# Fitting a minibinder to an isochorismatase hydrolase

This site on the isochorismatase hydrolase of Asticcacaulis excentricus poses a problem of mixed chemistry. Prolines and alanines offer small nonpolar surfaces, while histidines, aspartates and an arginine offer polar groups that are costly to strip of water. A 63-residue minibinder has to accommodate both. All structures and outcomes here are computed, with no experimental confirmation.

Target sequence: MRVPAVLLVVDVQKGFVTPASAHVVAPIETLQVRFERVVFTAFENADPSPFRDILAYDKLSPNDPDTELALRPRDDAYIHNRCAYGGGRSLIDRLRGMEAETVYLCGIATEACVLKTALDLFEAGIRPLLLADLCASDKHRRYHDMALEILSKAIGPHNLRHSGSVLAA

Starting binder: GKVMTKKELREFIERLKEEYKDNEEKVEQLEQLLEAIKDFSDDDPDWPEVFKGVMAYIEKHFS

Predicted structure:
Amino acid sequence: MRVPAVLLVVDVQKGFVTPASAHVVAPIETLQVRFERVVFTAFENADPSPFRDILAYDKLSPNDPDTELALRPRDDAYIHNRCAYGGGRSLIDRLRGMEAETVYLCGIATEACVLKTALDLFEAGIRPLLLADLCASDKHRRYHDMALEILSKAIGPHNLRHSGSVLAA
Amino acid sequence: GKVMTKKELREFIERLKEEYKDNEEKVEQLEQLLEAIKDFSDDDPDWPEVFKGVMAYIEKHFS
Repeated sequence: MRVPAVLLVVDVQKGFVTPASAHVVAPIETLQVRFERVVFTAFENADPSPFRDILAYDKLSPNDPDTELALRPRDDAYIHNRCAYGGGRSLIDRLRGMEAETVYLCGIATEACVLKTALDLFEAGIRPLLLADLCASDKHRRYHDMALEILSKAIGPHNLRHSGSVLAA
Repeated sequence: GKVMTKKELREFIERLKEEYKDNEEKVEQLEQLLEAIKDFSDDDPDWPEVFKGVMAYIEKHFS
């Protein structure tokens, strides 16, 4: 039946779909049906923001069509909008309210928002199970590969999984 | 459409690279598409959906 855990889908938004990340969009959309609960994060670049001030990055402004999710979320999915890499305290509080002990993680970008979110879950005592094949860099595969090496050390290699482990159940 | 095998998809993308060979940016995009899926097998349960994601990108940006 459904996996009794939360699927957390990080920033699968039109502006982050590139040749390096396009392959994850459709399988993530389909994967939602396998979980009891689904949460999405979505990046919106507020004005001002550290992305603008420190990185000179001005894309995905509020109301930019590129902020739109690149897939259709389940009607019962929670969508967490923020101007940050991670979800912050409010995301963690929401997940704790769902009694989430384990969170399955996928999305964009492995080396940035996914990485930060995985570490936030880890520090909150929520087990991050990364669906590594359904994570991607929006810049290049090599950044995804580097991020997986870092995550293997940071959250443990046994917590990096293949989506087939969920689909086969 | 029909779900291609990984070999068929690679061959399709290589033909696109030849078609766009004078456009360095388009060739780089096609190379990135191949690199992104290098570790997938067409035996994977989610291969049909991975294929669908790749083809959606190609159809939007290369036709």

At the start, the binder's second helix lies against target Pro19, Ala20, His23, His140 and Arg141. The following loop forms salt bridges with target Arg141 and Asp145, and the third helix meets residues between target Val17 and Thr30, plus Ser163 and Leu167. Each variant makes one replacement in the best design so far.

## Tyrosine in place of Phe40

Within the binder, this replacement decreases predicted affinity. Phe40, in the loop, rests against target His23 and Asp133. Tyrosine keeps both contacts and adds a hydrogen bond to the Asp133 backbone, while binder Val50 picks up target Pro27. The new bond may not repay the cost of taking the hydroxyl out of water. Phenylalanine stays.

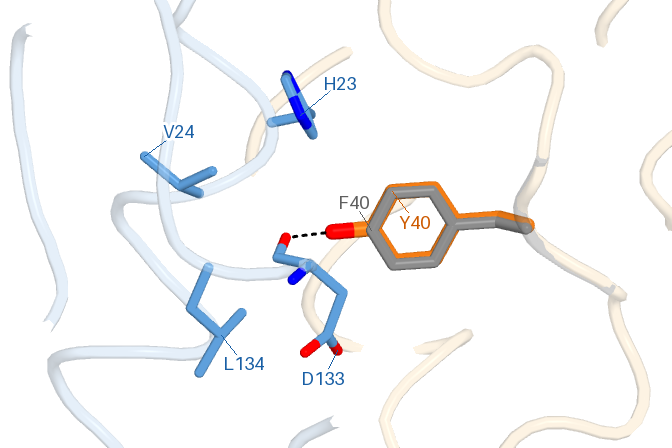
Tyrosine in place of Phe40 beside target His23 and Asp133, with the old side chain gray, the new one orange and target residues blue. Dashes in these pictures mark polar contacts in a single prediction; the text follows the consensus of the predictions, so the two can differ.

## Phenylalanine in place of Leu33

With phenylalanine here, the binder's hold is expected to loosen sharply. Leu33, on the second helix, sits against target Pro19, as does the new ring. Farther away, binder Pro45 and Asp46 lose target Leu167 and binder Val50 gains target Pro27, which suggests that the bulkier residue shifts how the binder sits.

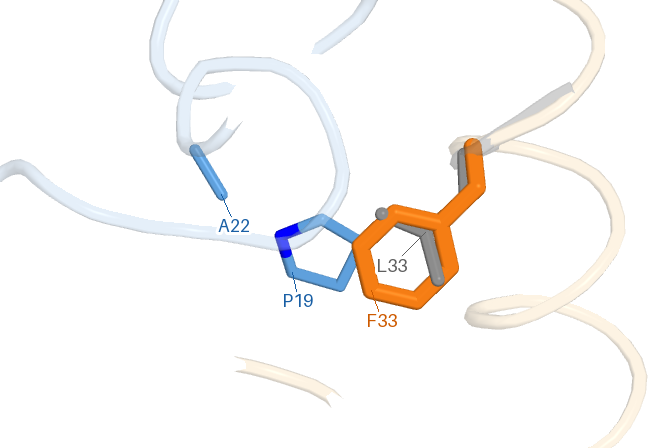
Phenylalanine in place of Leu33, with target Pro19 and Ala22.

## Lysine in place of Leu33

The modeled complex suggests that lysine greatly weakens binding relative to the best design so far. The variant cannot be placed reliably, so its contacts are unknown. A charged side chain is plausibly a poor substitute for leucine against the nonpolar ring of target Pro19. Leucine stays.

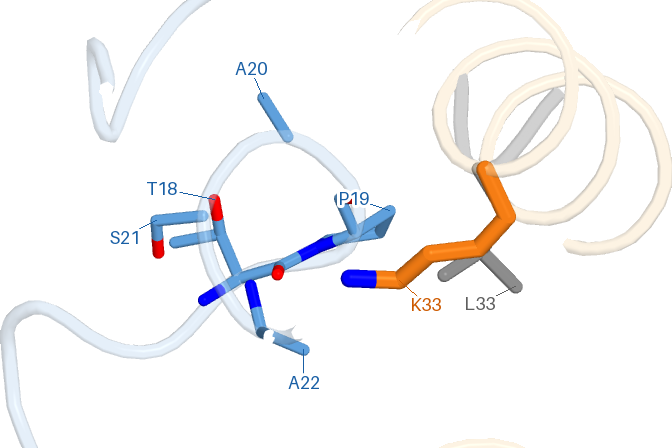
Lysine in place of Leu33, overlaid on the earlier design's pose, with target Thr18 through Ala22.

## Phenylalanine in place of Glu49

Per the model, binding moves steeply downward with this replacement. Glu49, on the third helix, lies against target Ala26, Pro27 and Thr30 and hydrogen-bonds to that threonine. No dependable arrangement emerges for the variant. Phenylalanine's side chain cannot make that bond, and its bulk may also be at fault.

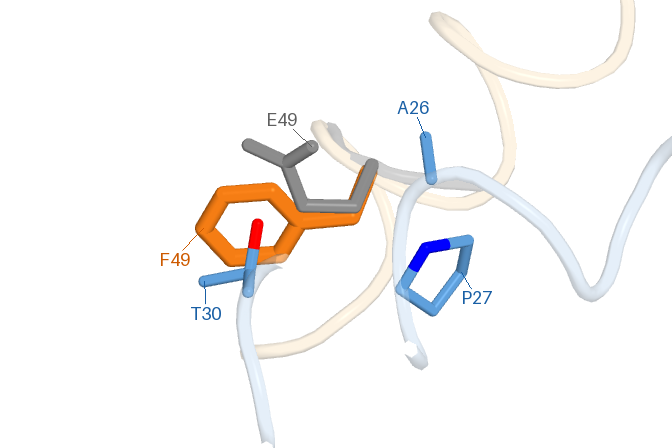
Phenylalanine in place of Glu49, with target Ala26, Pro27 and Thr30.

## Tyrosine in place of Gly53

Against the best design so far, this variant ranks far lower for predicted binding. Gly53, on the third helix, only grazes target Ala22, His23 and Ala26. The variant's placement is uncertain, but a likely explanation is that an aromatic ring needs more room than the facing helices leave.

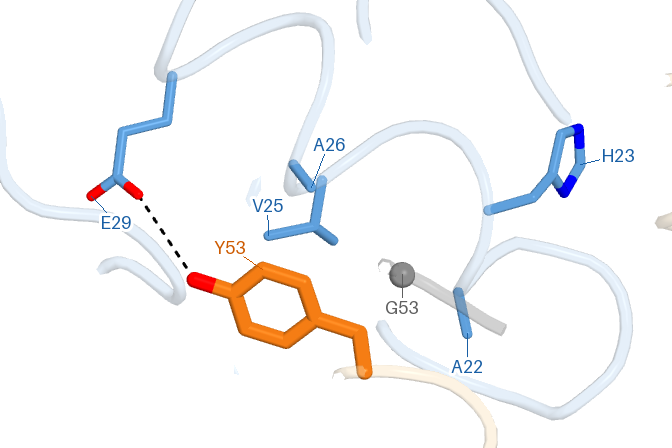
Tyrosine in place of Gly53, with target Ala22, His23 and Ala26.

## Tyrosine in place of Ala36

The binder carrying this tyrosine is predicted to bind much more weakly than the best design so far. Ala36, on the second helix, nestles against target Ala20 and His23 and makes a backbone hydrogen bond to target Arg141. The model finds no convincing fit for the variant, perhaps because such a close approach requires a small side chain.

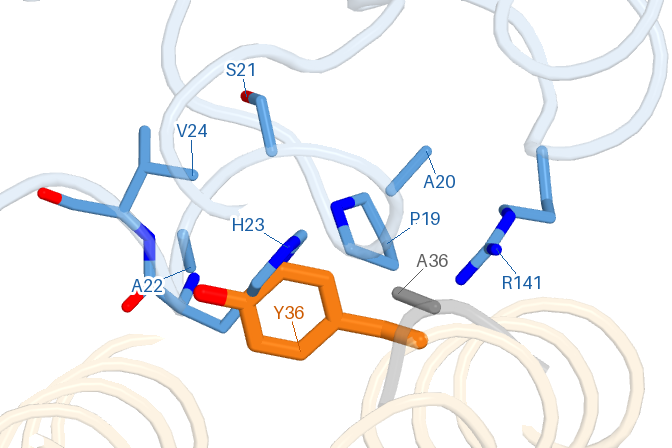
Tyrosine in place of Ala36, overlaid on the earlier design's pose, with target Ala20, His23 and Arg141.

## Aspartate in place of Glu28

This replacement leaves predicted affinity essentially unaltered. Neither acid makes a lasting contact with the target from this spot on the second helix, which probably explains the indifference. Binder Pro45 gains a contact with target Gly164 to no evident benefit, and glutamate is kept.

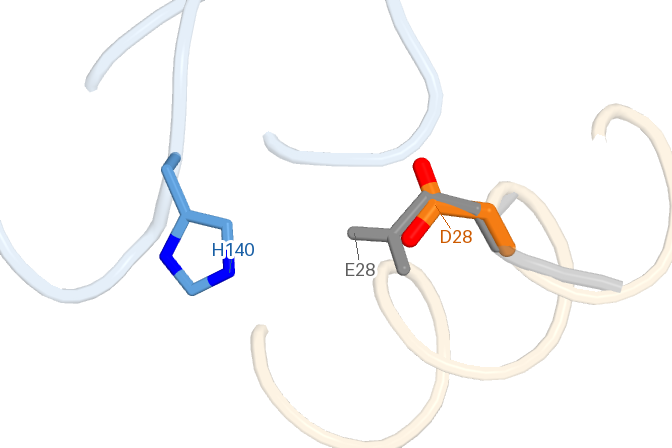
Aspartate in place of Glu28, with target His140.

## Aspartate in place of Glu49

With aspartate present, the binder's grip is expected to stay about the same. The shorter acid no longer packs against target Thr30, but it still hydrogen-bonds to it and touches target Ala26 and Pro27. Taken with the phenylalanine result, this suggests that polar character matters more here than exact length. The starting binder remains the best design so far.

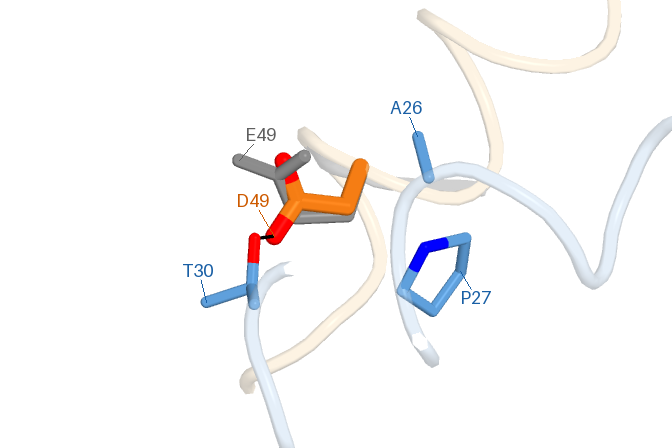
Aspartate in place of Glu49, with target Ala26, Pro27 and Thr30.

## Aspartate in place of Glu35

The modeled complex suggests no real change in binding. Glu35, on the second helix, leans on target Arg141, and aspartate keeps that contact while adding a backbone hydrogen bond to it. Meanwhile binder Gln32 loses target His140, and binder Lys38 loses its salt bridge with target Asp145. The gain and losses may cancel, and the replacement is not kept.

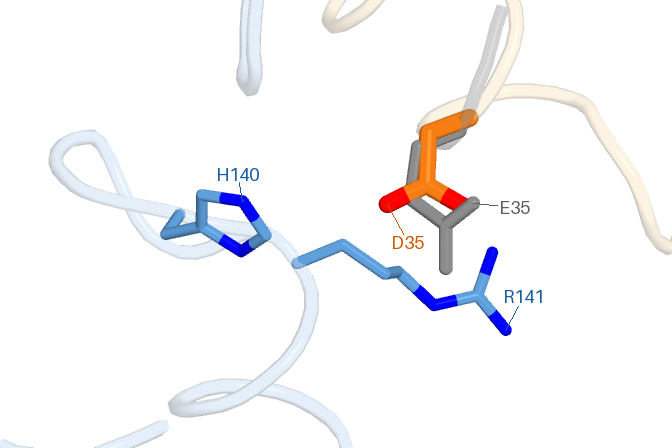
Aspartate in place of Glu35, with target His140 and Arg141.

## Serine in place of Gly53

Per the model, binding moves upward with serine. Where glycine hardly reaches the target, serine packs against target His23 and Ala26 and hydrogen-bonds to the backbone of target Ala22, Val25 and Ala26. Binder Pro45 also gains target Gly164, and binder Val50 gains target Pro27. Serine appears small enough for a gap that excludes tyrosine, and its hydroxyl can both donate and accept hydrogen bonds. This variant becomes the best design so far.

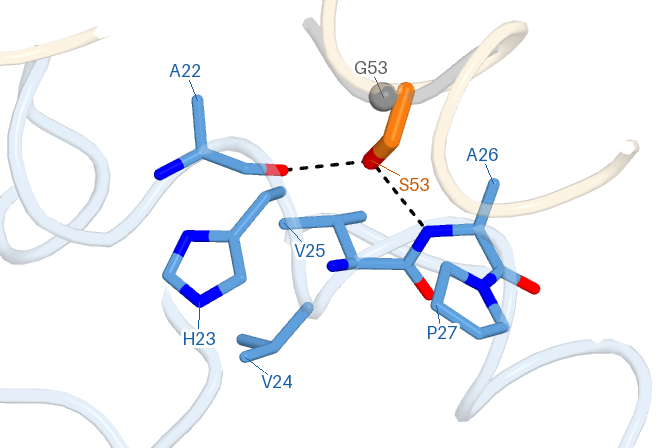
Serine in place of Gly53, with target Ala22 through Pro27.

## Tyrosine in place of Phe40, alongside Ser53

Compared with the Ser53 design, this variant ranks lower for predicted binding. Tyrosine again keeps phenylalanine's contacts with target His23 and Asp133 and bonds to the Asp133 backbone, and binder Gln32 now bonds to the backbone of target Lys139. The contacts alone do not explain the drop, though the repeat fits a penalty for the hydroxyl.

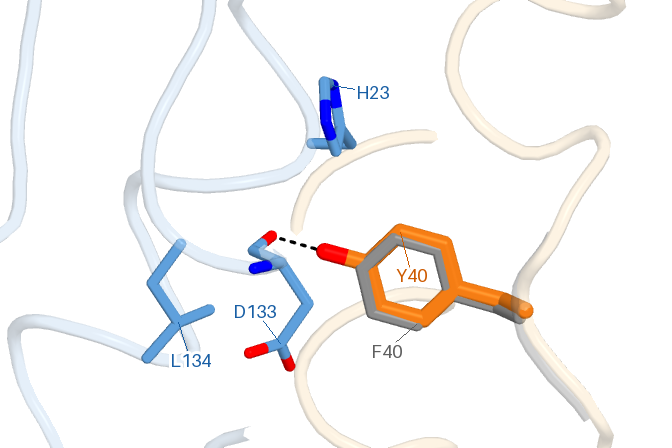
Tyrosine in place of Phe40, with target His23, Asp133 and Leu134.

## Threonine in place of Gln32

The binder carrying threonine roughly matches the best design so far in predicted binding. Gln32, on the second helix, spans target Pro19 and His140. The shorter threonine keeps Pro19 and trades His140 for target Ala20, while binder Ala36 loses target His23. The exchange looks about even, and glutamine stays.

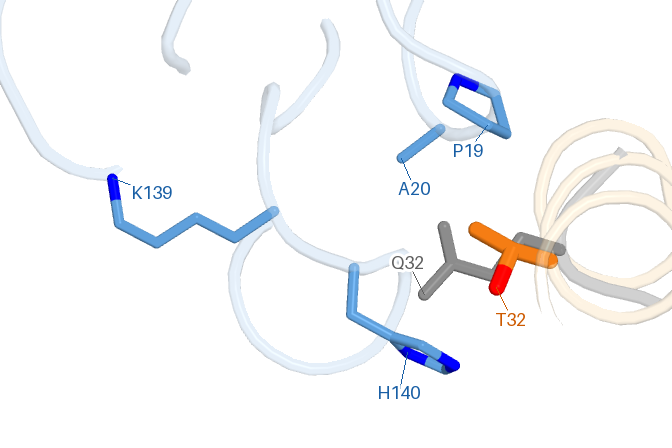
Threonine in place of Gln32, with target Pro19, Ala20 and His140.

## Tyrosine in place of Val54

This replacement greatly decreases predicted affinity. Both residues touch target His23 from the third helix, but with tyrosine the second helix sheds contacts: binder Gln29, Glu35 and Ala36 lose target Pro19, Arg141 and Ala20, respectively. The large ring may be wedging that helix away from the target.

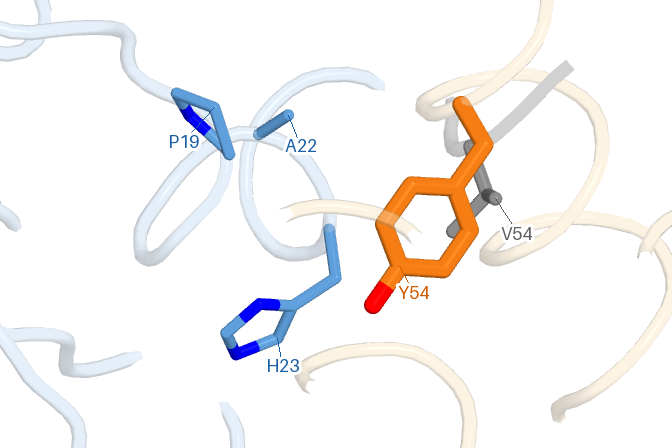
Tyrosine in place of Val54, with target Pro19, Ala22 and His23.

## Glutamate in place of Asp46

With glutamate here, the binder's hold is expected to remain much as it is. Asp46, at the start of the third helix, hydrogen-bonds to target Ser163 and touches target Leu167, but sits near the like charge of target Asp133. Glutamate exchanges the Ser163 and Leu167 contacts for a hydrogen bond to target His162. It remains close to Asp133, so any repulsion presumably persists, and it is not carried forward.

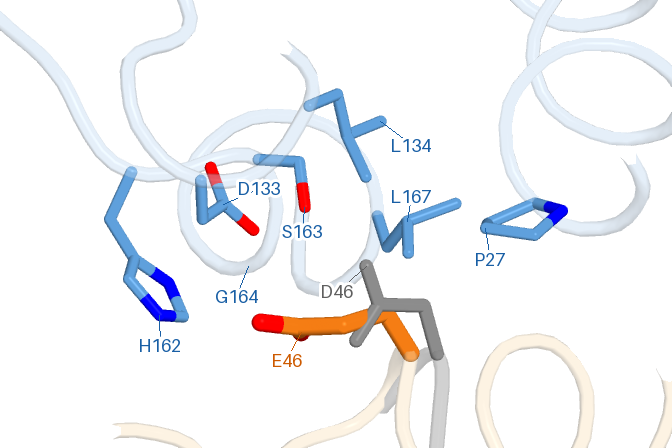
Glutamate in place of Asp46, with target Asp133, His162, Ser163 and Leu167.

## Valine in place of Asp46

The modeled complex suggests that valine tightens binding. It gives up the hydrogen bond to target Ser163, removes the negative charge near target Asp133, and settles against target Pro27 and Leu167. The gain comes even though binder Asp44, Pro45 and Val50 lose target His162, Gly164 and Pro27, respectively. Charge relief and nonpolar packing are both plausible causes, and this variant cannot separate them. Val46 joins Ser53 in the best design so far.

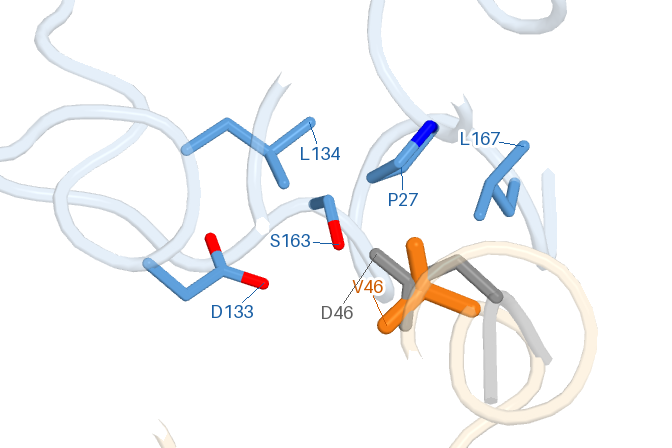
Valine in place of Asp46, with target Pro27, Asp133 and Leu167.

## Tyrosine in place of Leu33

Per the model, binding falls far below that of the best design so far. Leucine fits against target Pro19, whereas the tyrosine variant yields no trustworthy complex to inspect. Together with phenylalanine and lysine, it suggests that this position needs a side chain both nonpolar and moderate in size.

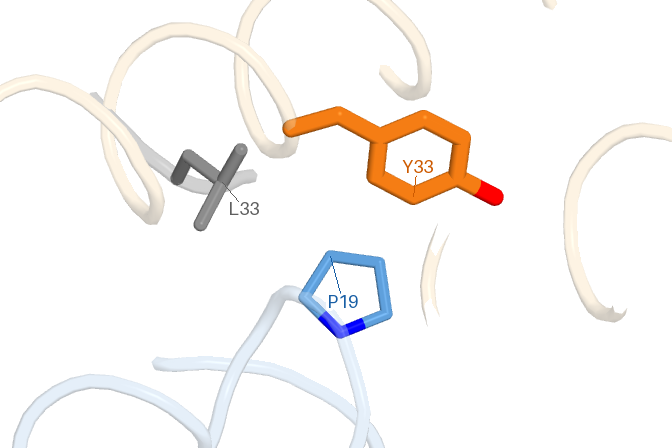
Tyrosine in place of Leu33, with target Pro19.

## The resulting design and the target's preferences

The best design overall carries serine in place of Gly53 and valine in place of Asp46. Its predicted binding is far better than that of the starting binder, and its interface is modeled with confidence.

Final binder: GKVMTKKELREFIERLKEEYKDNEEKVEQLEQLLEAIKDFSDDDPVWPEVFKSVMAYIEKHFS

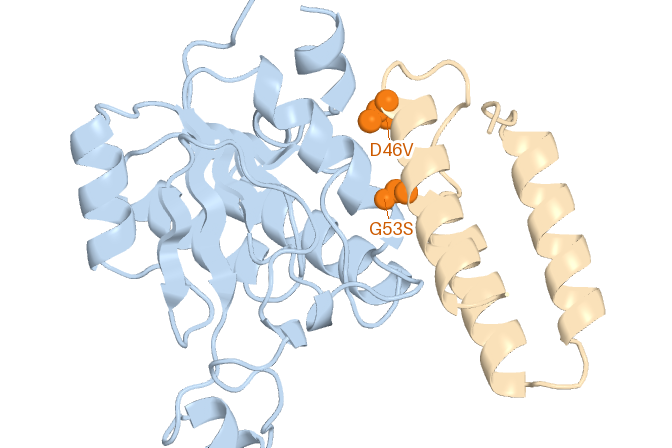
The whole final complex, with the target pale blue, the binder pale orange, and the changed side chains, Val46 and Ser53, as orange spheres.

The predictions favor a binder that fits closely around target Pro19 and His23. Binder Gln29, Gln32, Leu33 and Tyr57 cover the proline, while binder Ala36, Ile37, Phe40, Ser53 and Val54 meet the histidine. In the loop, binder Asp39 and Lys38 form salt bridges with target Arg141 and Asp145, although no variant replaces either one.

Among the side chains tried on the binder, the predictions prefer leucine at 33, alanine at 36, phenylalanine at 40 and valine at 54. They favor a small hydroxyl at 53 to reach the target's backbone, an uncharged, nonpolar residue at 46 against target Pro27 and Leu167, and an acid of either length at 49 to bond with target Thr30. Binder positions 28, 32 and 35 tolerate the shorter polar residues tried.

What they disfavor most is an aromatic ring at binder position 33, 36, 49, 53 or 54, or lysine at 33. Tyrosine at 40 is also best avoided despite its extra hydrogen bond, as is a negative charge at 46 beside target Asp133.